The target is the TonB C-terminal domain-containing protein from Methylopila.

Target sequence: MRLVRRLALGLAALSLLASPATAAGPGWAKCSGDVVNTGGAPEPTRRDIEKYHRTIVGMIMMHMRPPGGAYLIRGRGRTVVRFTLDRTGKLLRAEVAETSGSASFDREAVKIVRRASDWFPAMPAGYPCAQKSFSQPISFSQRRTPVF

Starting minibinder: MKIKEKYIFELEYDGEKVIFRIYLKDDTWYGNVAPADDDSLDNDDFAFPVDKKLAKGFIKYYQ

This is the structural model for those sequences.
């Protein structure tokens, strides 16, 4: 059975989904860190990169509330988290790039990325850089209260 | 090959509409997220496997 549910509200564009194509151009060839020996692996396609990016965003979205449903985030909040992954998908660092204006929202945004990072996949094998940085908006628009 | 327990959520995230699909296929739960105007929503190549508890918790929260 197919079930469609709408949760309407938001502040700004979901940039990771909206701009995975920035990795497909010259930016793909410019590493901010070390270039690695890929062992002759073929360069990732645009589709490989997009699949990787969608998985990252999907895992973040699935972790936007604590397990068990006990935490409530009320009102609006938007924090941009800048985080860096290595080639295995390991989180090297995560920091607030743009504050929401609330220390508690900002701390929760970083925690969301950290929890989700346990599930991040490895980069495509042919990706030439040792690490990749992301700037991900963590946006809280509307929340449901758990029912017991 | 058949998909069981398919759930589709139209969500608004950071001002953009996205479609989040969660489904059970061959005893494995999968997720798929894309911008709402992306024709590739039904493409399994963009699906990623998810933990069963995480998938069920996500569905319960957004149902």
């Amino acid at each position: 059975m197919r079930l469609v549910r709408r949760l309407a509200l938001g502040l700004a564009a979901l940039s990771l989904l909206a701009s995975p194509a920035t990795a497909a151009g010259p930016g793909w060839a410019k590493c901010s860190g070390d270039v690695v020996n890929t062992g002759g692996a073929p360069e990732p396609t645009r589709r490989d990169i997009e699949k990787y990016h969608r998985t990252i965003v999907g895992m973040i979205m699935m972790h936007m509330r604590p397990p068990g449903g006990a935490y409530l985030i009320r009102g609006r909040g938007r924090t941009v988290v800048r985080f860096t992954l290595d080639r295995t998908g390991k989180l090297l660092r995560a920091e607030v790039a743009e504050t929401s204006g609330s220390a508690s929202f900002d701390r929760e945004a970083v925690k969301i990325v950290r929890r989700a990072s346990d599930w991040f996949p490895a980069m495509p094998a042919g990706y030439p850089c040792a690490q990749k940085s992301f700037s991900q908006p963590i946006s809280f628009s509307q929340r449901r209260t758990p029912v017991f | 090959m058949k998909i069981k327990e398919k759930y589709i959520f139209e969500l608004e995230y950071d001002g953009e509409k996205v479609i989040f699909r969660i489904y059970l296929k061959d005893d494995t739960w999968y997720g798929n997220v894309a911008p709402a105007d992306d024709d590739s929503l039904d493409n399994d190549d963009f699906a990623f496997p998810v933990d069963k508890k995480l998938a069920k918790g996500f569905i319960k929260y957004y149902q």

Nothing here has been tested at the bench: the structures and all effects on binding are a model's predictions.

## Positions 10 and 51

Our first mutant, E10N+D51T, ranks better than the starting design and becomes the template, the design we build on. In the binder's first strand, N10 grazes target V147, where glutamate had no steady contact. Loop residue T51 rests on target W119 as aspartate did, and an uncharged side chain may suit that ring better. The pose also shifts, bringing binder I22 onto target M62, so we cannot credit either substitution alone.

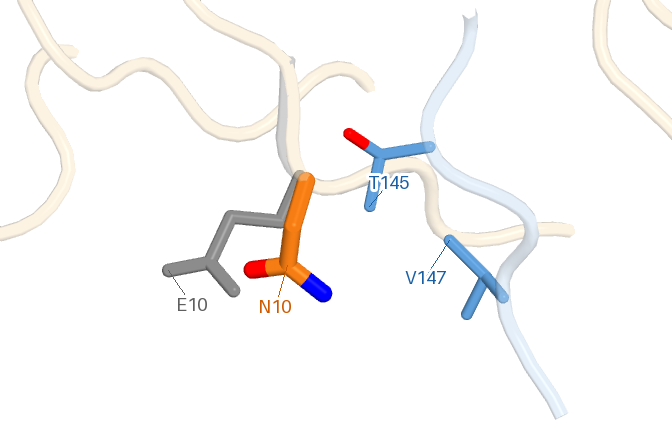
E10N near target T145 and V147, with the old binder laid onto the new pose, the old side chain gray, the new one orange and target residues blue. Each close-up shows one of several predicted models, with close polar atoms joined by dashes; some don't hold up in repeat predictions, and the text doesn't count them.

## Positions 16 and 61

E16P+Y61H ranks worse, so we keep the template. Binder loop position 16 has no steady contact either way. In the binder's helix, Y61 lay against target R65 and hydrogen-bonded to it. Histidine touches target R65 and P66 in a shifted pose but lacks that bond, which may explain the drop.

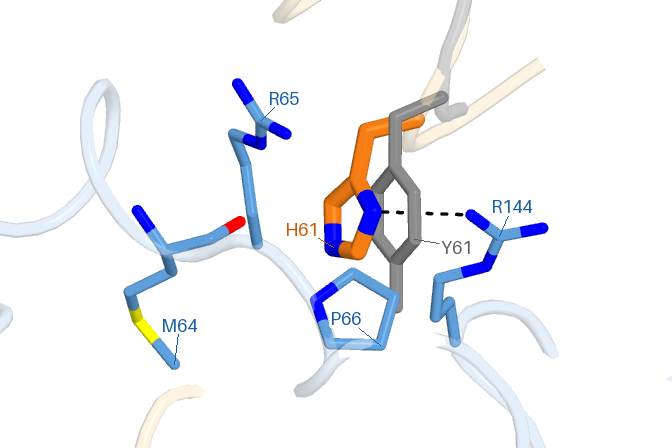
Y61H with target M64, R65, P66 and R144.

## Positions 9, 46, 48 and 54

F9P+F46Y+F48H+L54I ranks far worse, and the model cannot place it with confidence. In the template, binder F46, F48 and L54 cover a stretch of target helix from R47 to H63. Histidine makes one of those contacts more polar, while proline removes a backbone hydrogen-bond donor from the binder's first strand. Either could be costly.

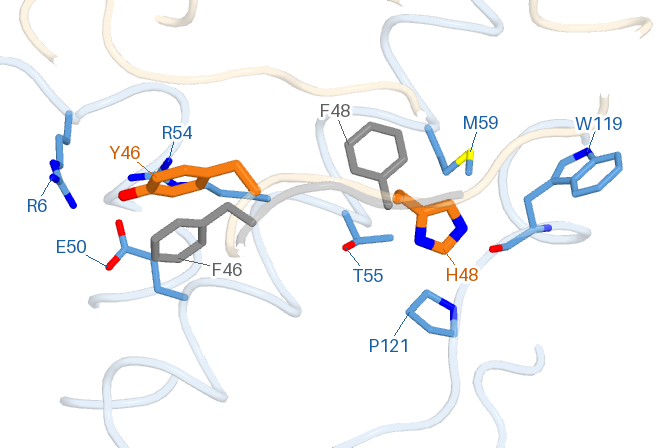
F48H and F46Y laid onto the template's pose, with target E50, R54, T55, M59 and W119.

## Positions 10, 43, 45 and 47

With N10D+N43Q+D45M+A47V, the ranking is again far worse. Binder loop residue D45 had a salt bridge to target R47 and a backbone hydrogen bond to target K51. Methionine still touches the arginine but makes neither bond, and binder F46 loses that arginine too. The other three positions give up only light contacts, so the missing charge pair is a plausible cause.

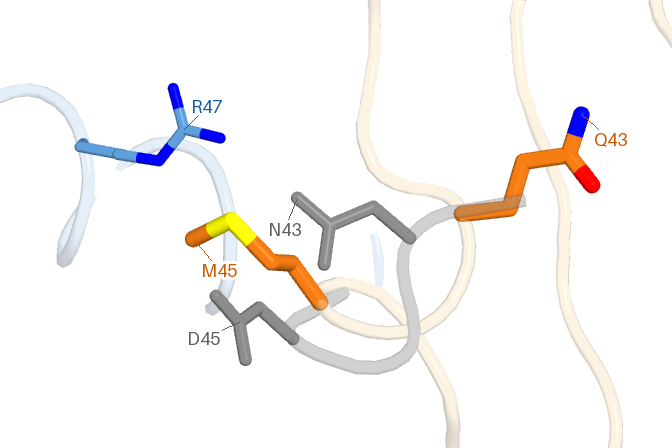
D45M and N43Q with target R47.

## Positions 8 and 46

I8W+F46E ranks far worse, with no reliable pose. Binder F46 lay against the long side chains of target R47, E50, K51 and R54. Glutamate might seem a match for this mostly positive patch, but it gives up the ring's broad surface and could repel target E50. The bulky tryptophan in the binder's first strand may also contribute.

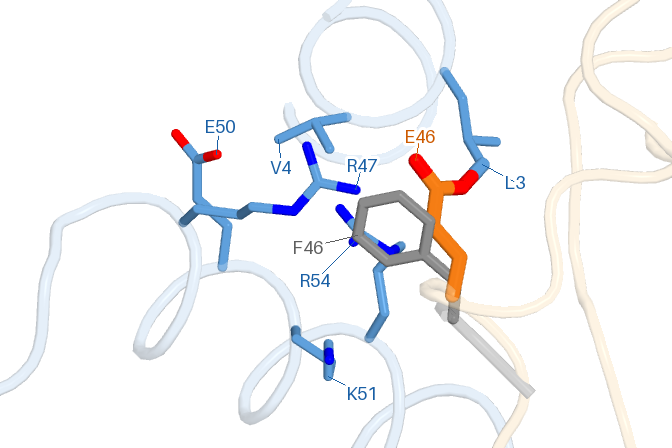
F46E with target R47, E50, K51 and R54.

## Positions 9 and 34

Next is F9W+A34L, which ranks far worse. Both binder strand positions barely reached the target; now W9 has no steady contact and L34 still only brushes target R54. As the pose shifts, binder Y13 leaves target M61 and M64, and binder F20 leaves target G58. Added bulk seems to disturb central packing, despite new contacts elsewhere.

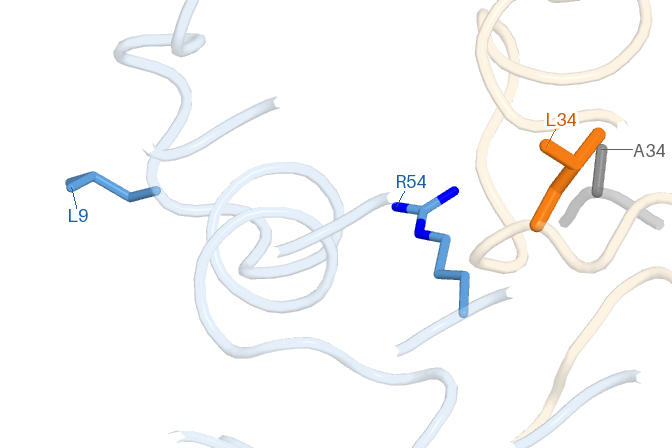
A34L with target L9 and R54.

## Positions 38 and 46

D38E+F46Y ranks better and gives us a new template. Binder D38 formed a salt bridge with target R54 but sat close to the like charge of target E50. The longer glutamate keeps the bridge without that close approach, presumably easing repulsion. Tyrosine preserves the ring's packing on target R47, E50, K51 and R54, and in the shifted pose binder Y13 gains a hydrogen bond to target Q136. The gain belongs to the two loop substitutions together.

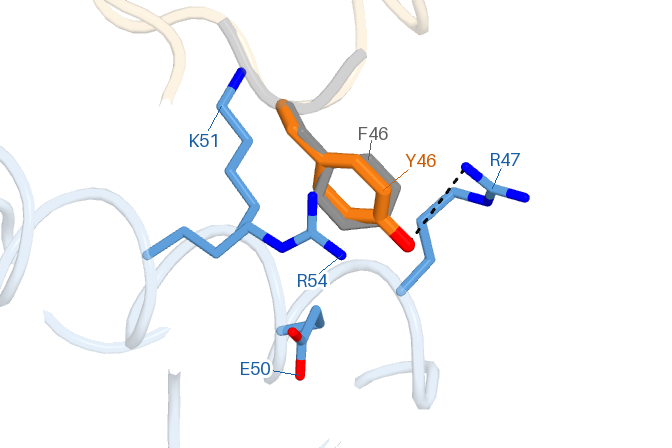
F46Y with target R47, E50, K51 and R54.

## Positions 17 and 43

K17P+N43D ranks about level with the template, which stays. Neither new loop residue holds a steady contact, and binder N43 had only grazed target R47. Binder Y13 trades target M61, M64 and its bond to the P137 backbone for packing on target V57 and Q136, apparently an even exchange.

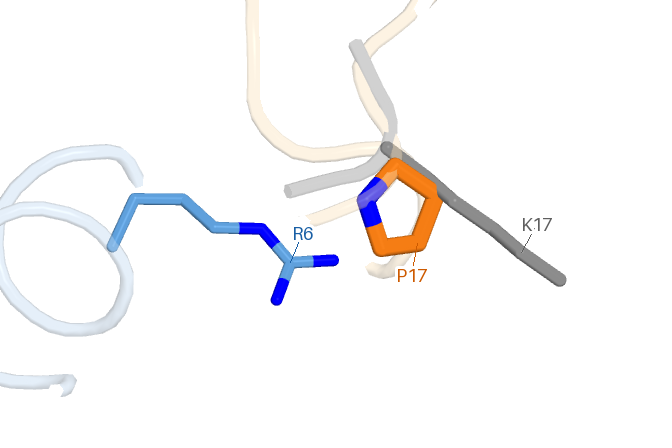
K17P with target R6.

## Positions 38 and 54

The mutant E38I+L54Y ranks far worse and has no dependable pose. Isoleucine cannot make binder E38's salt bridge to target R54. Tyrosine may also be too large for the spot where leucine, on the binder's helix, fitted against target M62 and H63.

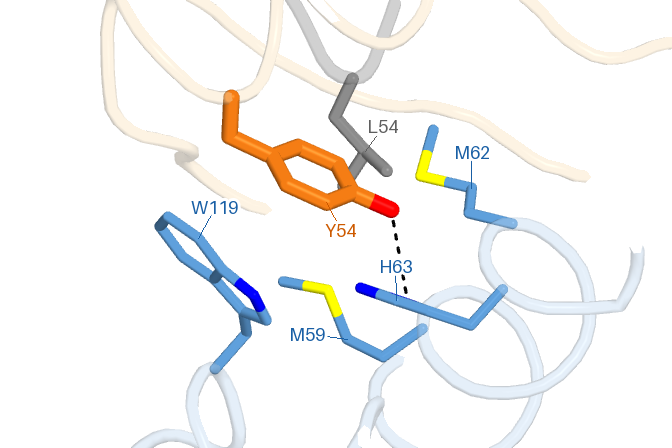
L54Y with target M59, M62, H63 and W119.

## Positions 22, 35, 48 and 51

I22Y+P35W+F48Q+T51M also ranks far worse, its placement uncertain. Three binder side chains grow, including those that met target M62 and W119, while a polar amide replaces the ring lying over target T55, G58 and M59. Crowding and lost hydrophobic surface are both possible causes.

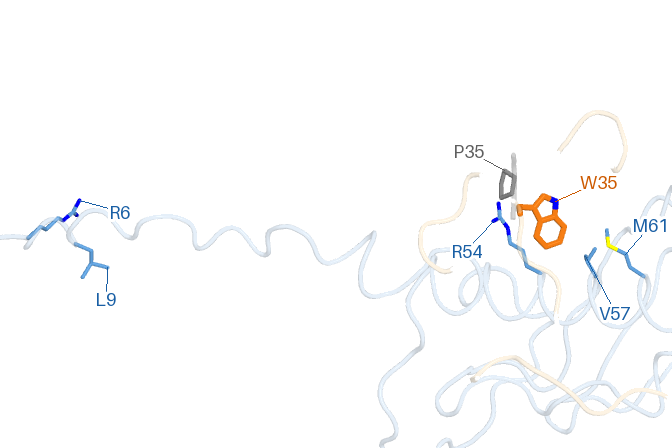
P35W with target R6, L9, R54, V57 and M61.

## Positions 11, 43, 54 and 55

For L11I+N43E+L54G+A55R, the result is a far worse rank. Binder I11 sits more firmly on target M61, E43 has no steady contact, and R55 only brushes target M62. Glycine strips away binder L54's packing on target M62 and H63 and may loosen the binder's helix. The shifted pose also loses binder I22's contact with target M62 and binder D45's salt bridge.

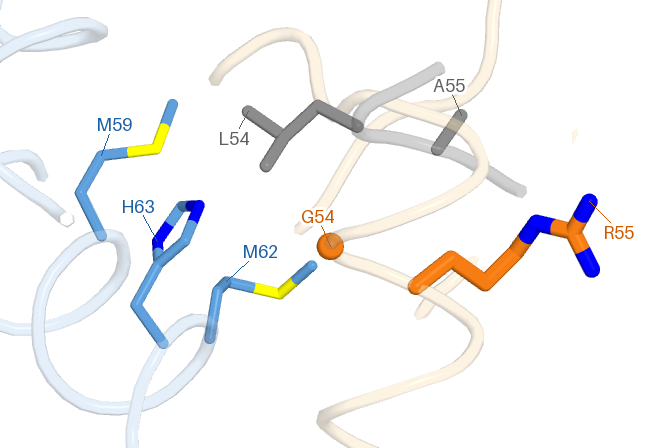
L54G and A55R with target M59, M62 and H63.

## Positions 38 and 54 again

E38Q+L54I ranks far worse, though both substitutions look conservative. Binder Q38 hydrogen-bonds to target R54 but has no charge to pair with it. Binder I54, branched closer to the backbone than leucine, keeps target M62 but loses H63 as the pose shifts. Charge at one site, shape at the other, or both seem to matter.

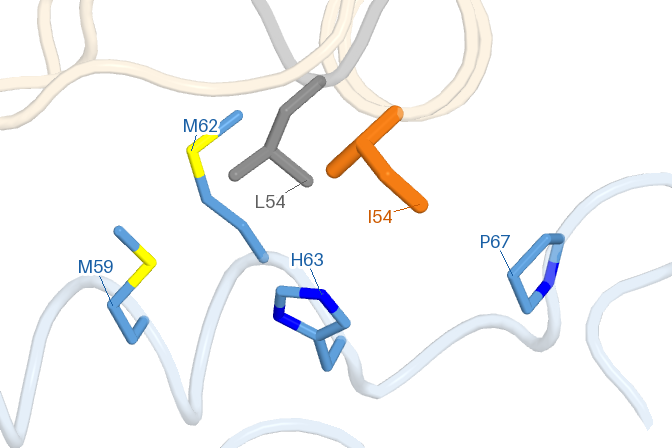
L54I with target M59, M62, H63 and P67.

## Positions 11, 34, 38 and 48

L11I+A34K+E38D+F48Y ranks worse. Locally little is lost: binder I11 meets target M61, D38 keeps the salt bridge, and Y48 keeps the ring's packing while adding a hydrogen bond to the backbone of target G58. But binder D45 loses its bonds to target R47 and K51, and binder K34 puts a positive charge near target R54. These changes may outweigh the new bond.

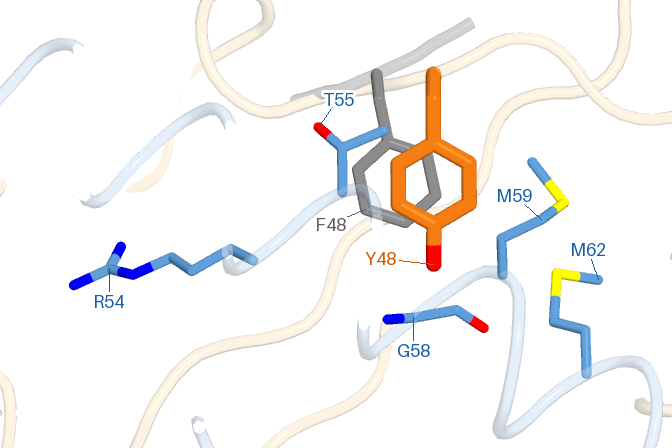
F48Y with target R54, T55, G58, M59 and M62.

## Positions 20, 22, 43 and 44

F20P+I22V+N43D+D44E ranks far worse. In the binder's second strand, F20 spanned target G58, M61 and M62; proline reaches only M61 and probably distorts the strand. Binder V22 still meets target M62, and the two new loop residues have no steady contacts. The binder adopts a different pose, suggesting that the ring helped seat it.

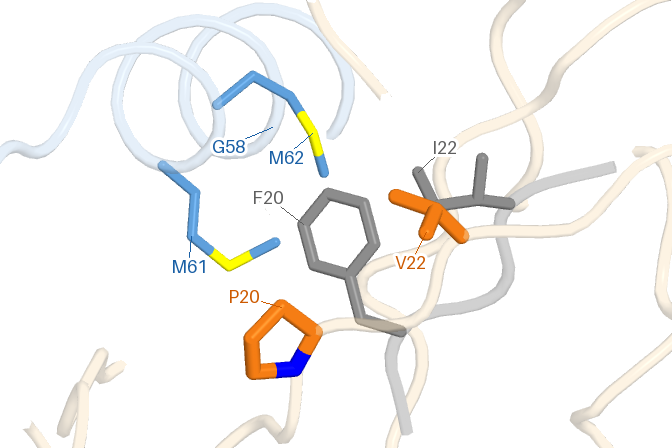
F20P and I22V with target G58, M61 and M62.

## Positions 16 and 35

The double tryptophan mutant, E16W+P35W, ranks worse. In a shifted pose, binder loop residue W16 finds target L7, and strand residue W35 finds target V57. These added contacts do not explain the drop, but they show that touching more of the target need not improve a design.

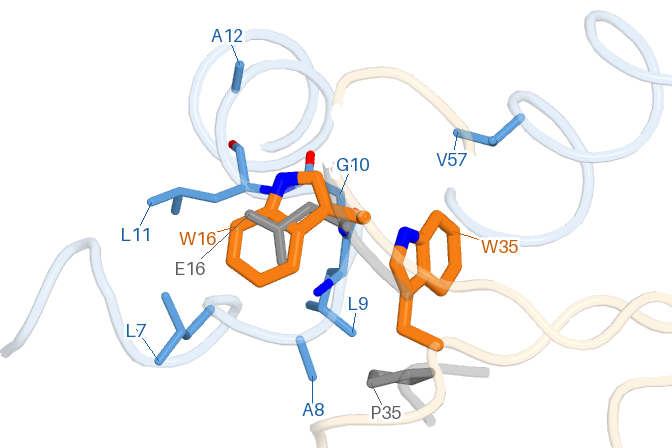
P35W and E16W with target L7, L9, L11 and V57.

## Positions 12 and 48

E12H+F48Q comes out far worse in the ranking. Binder loop position 12 has no steady contact before or after. Binder Q48 keeps target T55 and M59 and hydrogen-bonds to the backbone of target W119, but leaves G58. The shifted pose also breaks binder E38's salt bridge. Glycine leaves a shallow hollow on a helix, and a flat ring probably fills it better than an amide does.

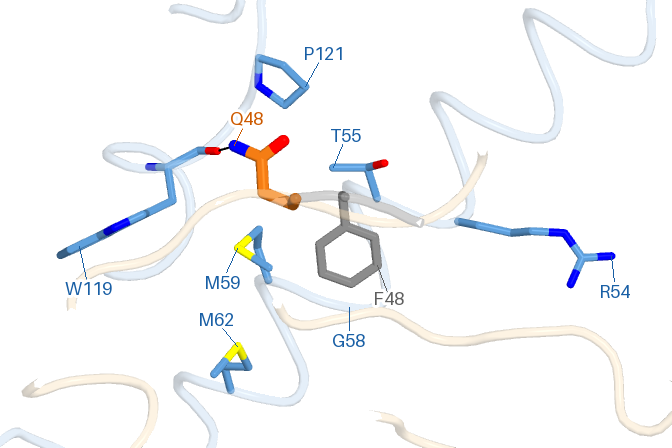
F48Q with target T55, G58, M59, M62 and W119.

## Positions 13, 22, 39 and 50

Y13I+I22W+D39E+V50K ranks far worse, and no pose is convincing. Isoleucine cannot supply the hydroxyl of binder Y13, a loop residue that hydrogen-bonded to target Q136 and the P137 backbone. Meanwhile, two small hydrophobic binder residues on target M62 become a bulky tryptophan and a charged lysine. Any of these could upset the fit.

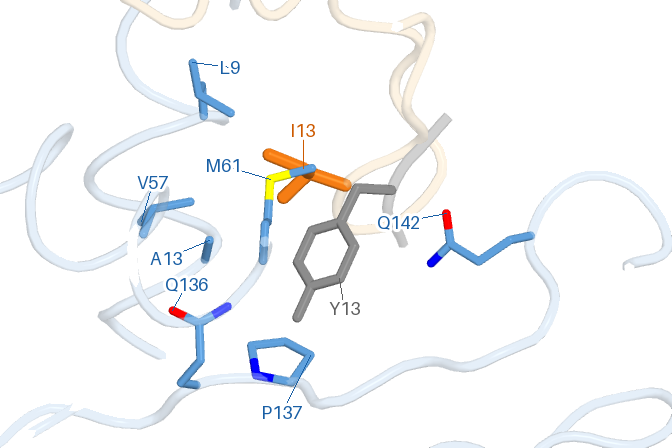
Y13I laid onto the template's pose, with target V57, M61, Q136 and P137.

## Positions 1, 6, 47 and 52

M1G+K6E+A47S+K52E ranks better and becomes the template. The pose shifts, but the contacts offer little explanation: binder S47 grazes target K51 as alanine did, and the other three have no steady contact. Turning two lysines into glutamates makes the binder more negative, which may suit this arginine-rich target at a distance.

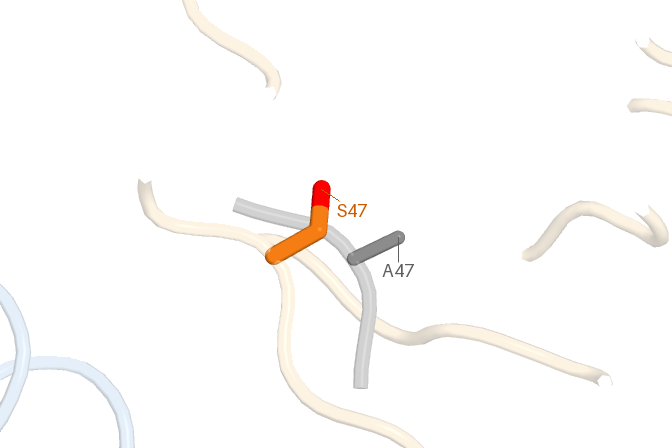
A47S, with no target residue close enough to be drawn.

## What the target wants

That mutant is the best design overall. It carries E10N+D51T, D38E+F46Y and M1G+K6E+A47S+K52E, ranks far better than the start, and has a confidently predicted interface.

Final minibinder: GKIKEEYIFNLEYDGEKVIFRIYLKDDTWYGNVAPADEDSLDNDDYSFPVTEKLAKGFIKYYQ

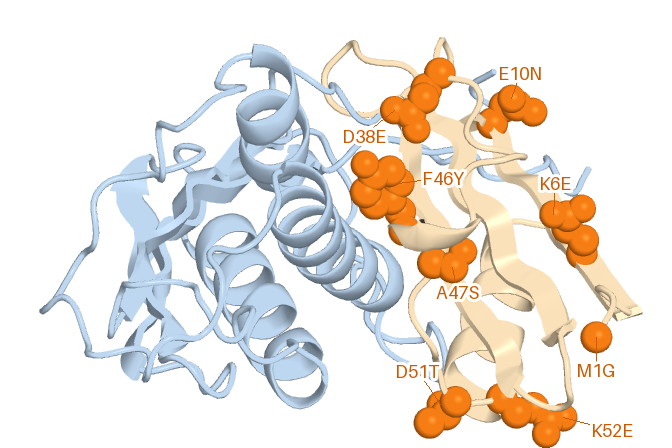
The final complex, with the target pale blue, the binder pale orange and side chains that differ from the start as orange spheres.

The predictions favor hydrophobic cover for the target's helix around G58, M61 and M62. Binder F20 and F48 lay rings across G58, while binder I22, V50, L54 and F58 gather around M62. Leucine looks preferable at binder position 54, since every mutant that replaced it ranked far worse, although each had other substitutions too. Binder T51 rests on target W119, and Y13 joins packing on target M64 with a hydrogen bond to the P137 backbone.

Around this center, the predictions favor acids facing the target's arginines: binder D14 with R78, E38 with R54, and D45 with R47. Binder position 46 appears to need an aromatic ring against the charged side chains of that helix, and a more negative binder overall may help.

They argue against neutralizing those salt bridges, replacing the central rings with small or polar nonaromatic side chains, putting proline into the binder's first two strands, or adding bulk simply to gain a contact.